The target was a copper chaperone from Adhaeribacter radiodurans, or possibly one domain of it.

Target sequence: MKILKFKTNISTQEQIALITPILDQVEGISKWDIDPDSNDNILSVSGENLNPQKVENVIQKAGFKVEVLRILGIAGESL

Starting minibinder sequence: SNNRKNSGLSRSELIEEAEELLRMAIRKFLQVVRANGGPSREIRRNFMEFIEELFEMFRRQGLSRREMEEIFRRLWRAQ

All structures and binding effects described here were computed rather than measured, and they may be mistaken.

The first variant changed the binder's asparagine 2 to histidine, methionine 24 to histidine and phenylalanine 50 to tryptophan, and the calculation disfavored it. His2 and His24 added hydrogen bonds to the target's Asp24 and Glu48, respectively. Phe50, on the binder's second helix, had lain against target Met1, Lys2, Ile3, Leu72, Gly73 and Ile74, and the larger tryptophan lost Lys2. Two binder contacts with target Lys31 also disappeared. No single edit could be blamed, and the starting design remained the template for further edits.

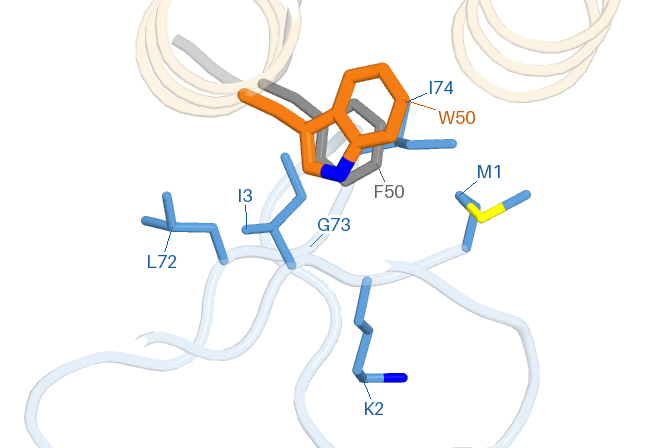
Phenylalanine 50 to tryptophan near target Met1, Ile3 and Ile74, with the old side chain gray, the new one orange and target residues blue. These views use one predicted model apiece and draw its polar contacts as dashes; some don't hold up in repeat predictions, and the text doesn't count them.

Leucine 21 to glutamine, methionine 57 to isoleucine and arginine 66 to glutamate together gave a variant that was superior by the score. On the first helix, Gln21 kept the leucine's contact with target Met1, gave up Lys31 and added a hydrogen bond to Ser46. On the second, Ile57 retained target Ile3, Lys31 and Ser44 but not Trp32. Position 66 had no lasting contact before or after. The new hydrogen bond may have helped, though it was not tested alone. All three edits entered the template.

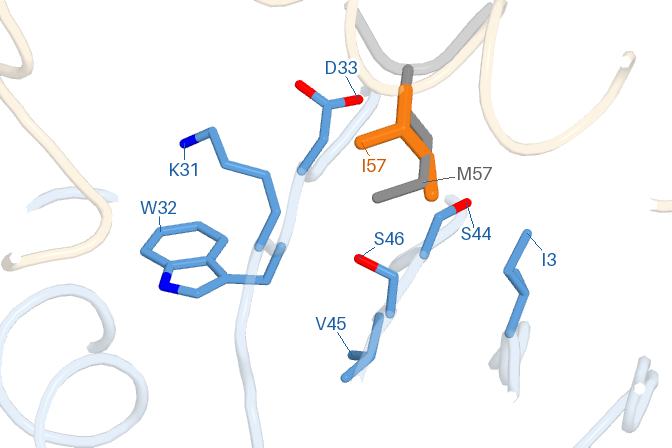
Methionine 57 to isoleucine, with target Ile3, Lys31, Trp32 and Ser44.

A variant combining asparagine 6 to glutamate, phenylalanine 50 to aspartate and leucine 54 to valine was strongly disfavored. The calculation could no longer place the binder reliably. In the template, the loop residue Asn6 had hydrogen-bonded to target Lys31 and Trp32, while Phe50 and Leu54 both touched target Ile3. Putting a charge against this largely nonpolar patch was probably costly, but the other edits may have contributed.

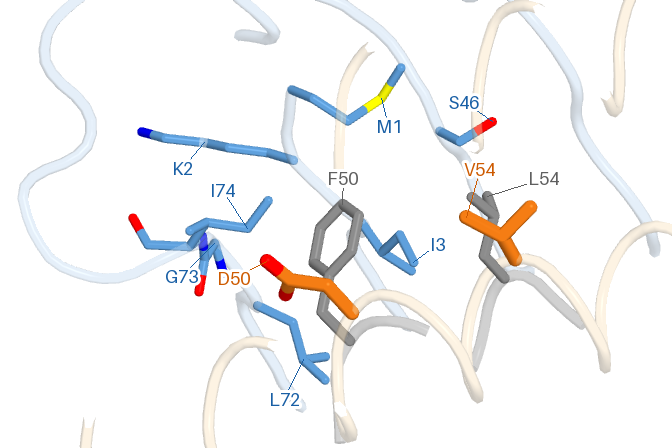
Phenylalanine 50 to aspartate and leucine 54 to valine, overlaid on the template's pose near target Ile3, Leu72 and Ile74.

Changing only leucine 54 to threonine was inferior by the score. Leucine had rested against target Ile3, which the shorter, more polar threonine only grazed. The position appeared to need a nonpolar side chain with enough reach.

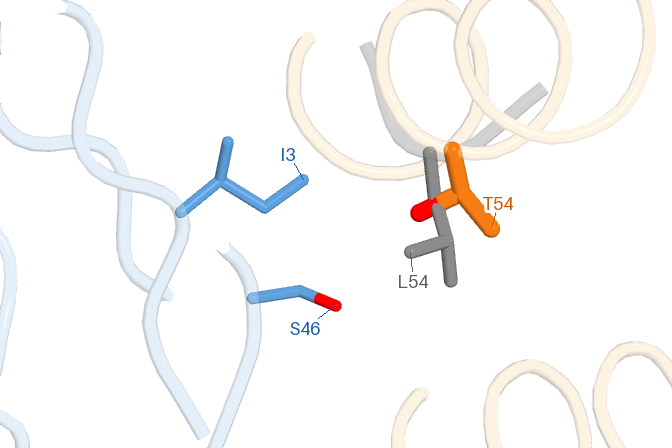
Leucine 54 to threonine, beside target Ile3 and Ser46.

The calculation heavily disfavored arginine 60 to lysine. From the second helix, arginine had formed salt bridges with target Asp33 and Asp35 and a hydrogen bond to the backbone of Ile34. Lysine still touched Asp33, but of those bonds it kept only the bridge to Asp35. Positive charge alone seemed insufficient, presumably because arginine's broad guanidinium group can serve several acceptors at once.

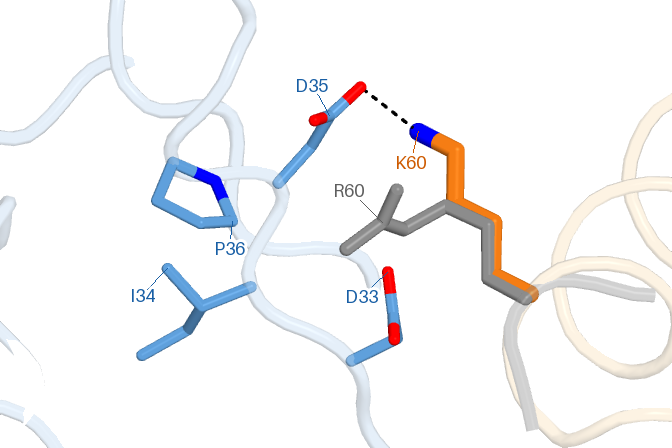
Arginine 60 to lysine, facing target Asp33, Ile34 and Asp35.

Phenylalanine 50 to tryptophan, this time alone, was far inferior by the score. No dependable pose emerged, so there were no new contacts to compare with the phenylalanine's. Tryptophan had been accommodated in the first variant, in a different sequence, but both results suggested that the larger ring suited the patch around target Ile3 and Ile74 less well.

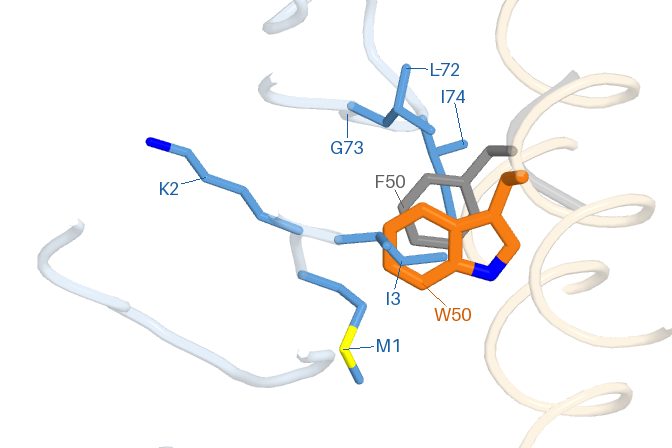
Phenylalanine 50 to tryptophan, among target Met1, Ile3, Leu72 and Ile74.

Valine 32 to leucine, on the first helix, was favored by the calculation. Valine had touched only Ala75 in a loop of the target, whereas the longer leucine reached Ile74 as well. Fuller coverage of these nonpolar residues plausibly explained the gain, and Leu32 joined the template.

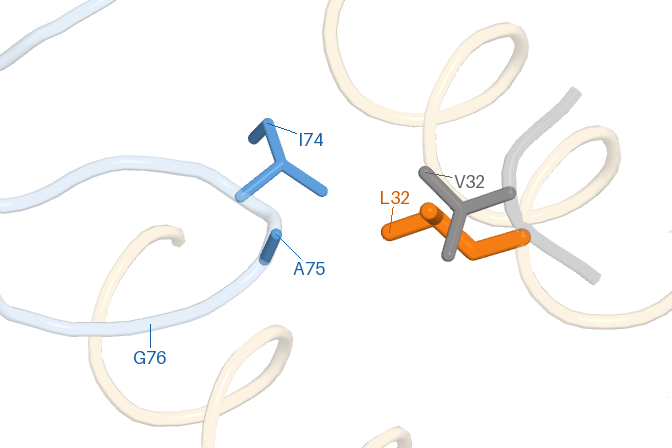
Valine 32 to leucine, next to target Ile74, Ala75 and Gly76.

With glutamate 53 to phenylalanine, the design became markedly inferior by the score. The glutamate, on the second helix, had formed salt bridges with target Lys5 and Arg70, and without it the binding pose was uncertain. An uncharged aromatic ring was probably a poor partner for these basic residues.

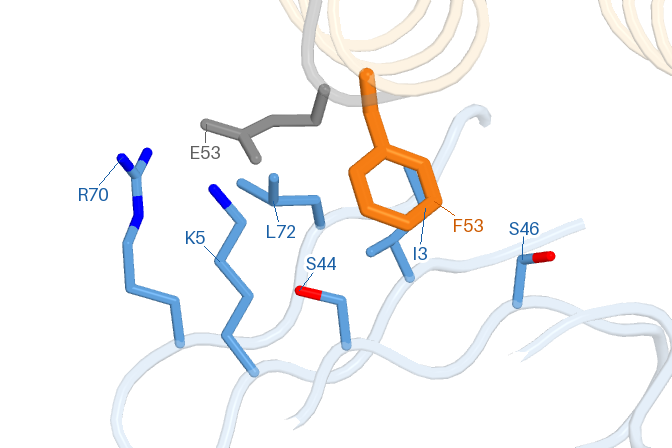
Glutamate 53 to phenylalanine, near target Ile3, Lys5 and Arg70.

The next variant carried alanine 25 to leucine, leucine 32 to alanine and phenylalanine 50 to isoleucine, and it was disfavored. On the first helix, Leu25 engaged target Met1 and Ile74, where alanine had merely brushed Ile74. However, Ala32 lost target Ala75 and hardly reached Ile74, while Ile50 lost Met1 and Lys2. Added bulk at one site apparently failed to offset the smaller side chains at the other two.

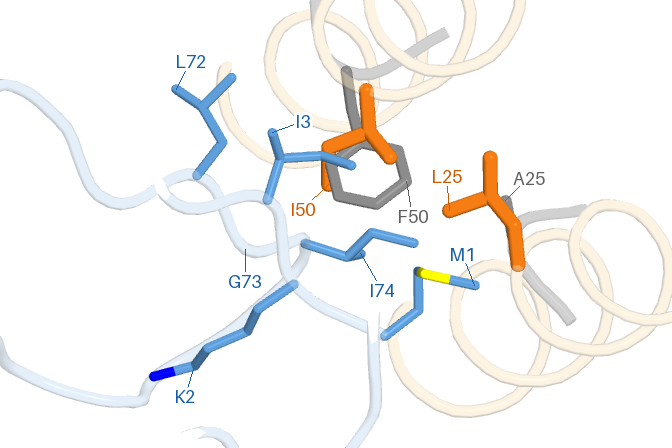
Phenylalanine 50 to isoleucine and alanine 25 to leucine, with target Met1, Lys2 and Ile74.

Leucine 32 to glutamate proved inferior by the score. Glutamate still touched target Ala75 and hydrogen-bonded to its backbone, but it lost Ile74, and the binder's Asn46 let go of Ala75 and Gly76. The new bond seemed a poor exchange for the nonpolar contact and the hold of Asn46.

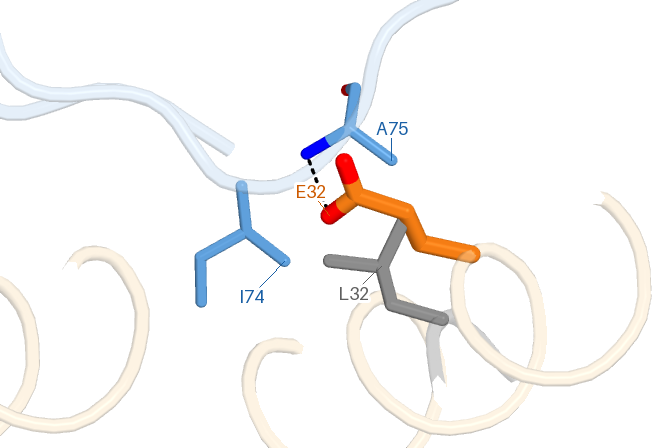
Leucine 32 to glutamate, beside target Ile74 and Ala75.

Glutamate 53 to isoleucine was strongly disfavored by the calculation. Isoleucine lay against target Ile3, Lys5 and Leu72, but the salt bridges to Lys5 and Arg70 were gone. Together with the phenylalanine result, this implied that charge pairing mattered more here than extra hydrophobic contact.

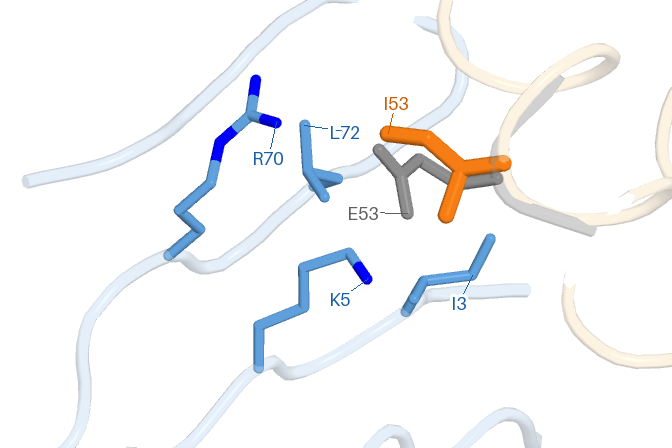
Glutamate 53 to isoleucine, among target Ile3, Lys5, Arg70 and Leu72.

The charge reversal lysine 28 to glutamate, on the first helix, was superior by the score. Glutamate preserved the lysine's contact with target Ile74 and accepted a hydrogen bond from the backbone of Met1, which the binder's Leu54 now touched too. This firmer hold on the start of the target chain may have outweighed the nearby like charge of target Glu48. The template took on Glu28.

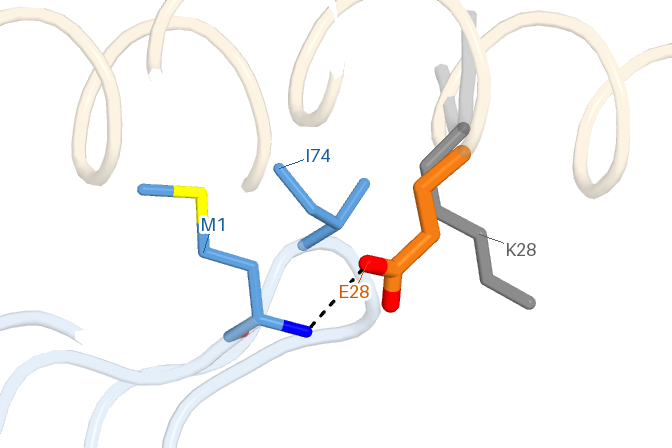
Lysine 28 to glutamate, with target Met1 and Ile74.

Lysine 5 to leucine, glutamate 53 to glutamine and arginine 60 to leucine made a variant that the calculation sharply disfavored. The binder's position 5 lost only a marginal contact with target Asp24. Gln53 hydrogen-bonded to target Lys5 and Leu60 touched Asp33 and Asp35, but neither could form salt bridges. The binder's Asn6 also lost hydrogen bonds. The result fitted the earlier single edits at 53 and 60, though it could not apportion the damage.

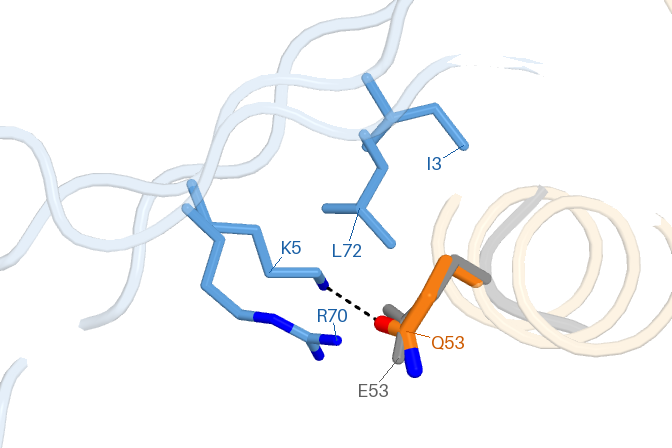
Glutamate 53 to glutamine, near target Lys5 and Arg70.

Another variant, with asparagine 6 to valine, leucine 14 to aspartate and asparagine 46 to leucine, was greatly inferior by the score. The binder shifted on the target. Asn6 had hydrogen-bonded to target Asp24, Ser30, Lys31 and Trp32, whereas valine made no lasting contact. Leu46 traded target Ala75 and Gly76 for Leu79. Asp14 turned the leucine's contact with target Lys31 into a salt bridge, which apparently could not make up for the lost asparagine bonds.

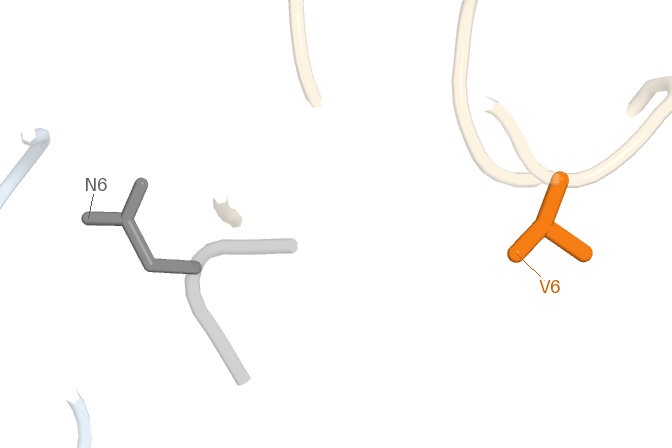
Asparagine 6 to valine, with the old binder overlaid on the new pose and no target residue near enough to be drawn.

Glutamate 49 to leucine left the score essentially unchanged. On the second helix, glutamate had paired with target Arg70 but also sat near the like-charged Glu77, while leucine had no persistent partner. Attraction and repulsion may have been removed together, and the binder's Glu53 still bridged to Arg70. The template kept Glu49.

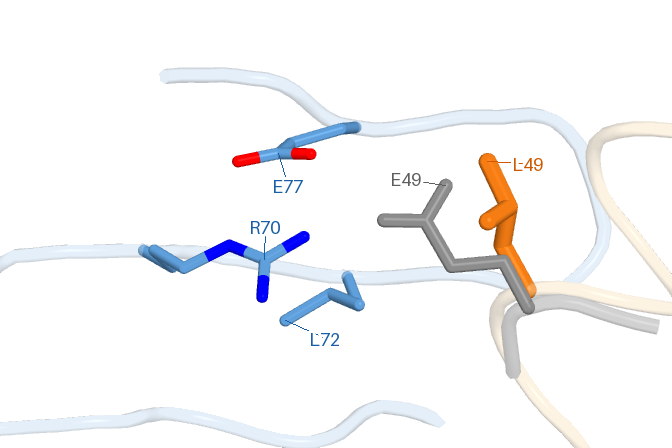
Glutamate 49 to leucine, near target Arg70, Leu72 and Glu77.

The calculation was similarly indifferent to glutamine 61 to asparagine. Glutamine had hydrogen-bonded to target Lys31 and Asp33. The shorter amide stayed against Lys31 and bonded to the backbone of Trp32 instead, seemingly an even trade. Gln61 was retained.

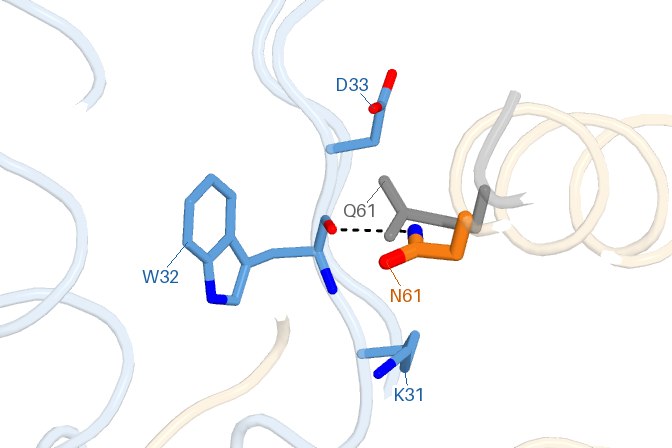
Glutamine 61 to asparagine, with target Lys31, Trp32 and Asp33.

The best design overall was therefore the template carrying Gln21, Glu28, Leu32, Ile57 and Glu66. It was far superior to the starting design by the score, and its interface was predicted with confidence.

Final sequence: SNNRKNSGLSRSELIEEAEEQLRMAIREFLQLVRANGGPSREIRRNFMEFIEELFEIFRRQGLSREEMEEIFRRLWRAQ

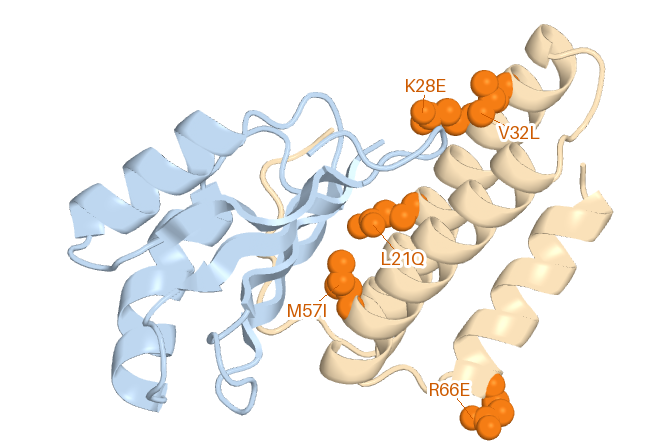
The final complex, with the target pale blue, the binder pale orange and the side chains that differ from the start as orange spheres.

Against this target, the predictions favored a well-fitted nonpolar center flanked by specific charge pairs. The center consisted of the binder's Phe50 over target Met1, Ile3, Leu72 and Ile74, Leu54 against Ile3, and Leu32 against Ile74 and Ala75. On the flanks, binder position 53 called for an acid facing target Lys5 and Arg70, and position 60 for arginine facing Asp33 and Asp35. Glutamate was preferred to lysine at 28, where it bonded to the backbone of target Met1. Asn6, Gln21, Asn46 and Ile57 also looked worth keeping, though they were only changed in combination, while positions 49 and 61 each tolerated the substitution tried. The calculations argued against enlarging the ring at 50, placing shorter or polar side chains at 32 and 54, replacing the acid at 53 with a hydrophobic residue, and treating lysine as a substitute for Arg60.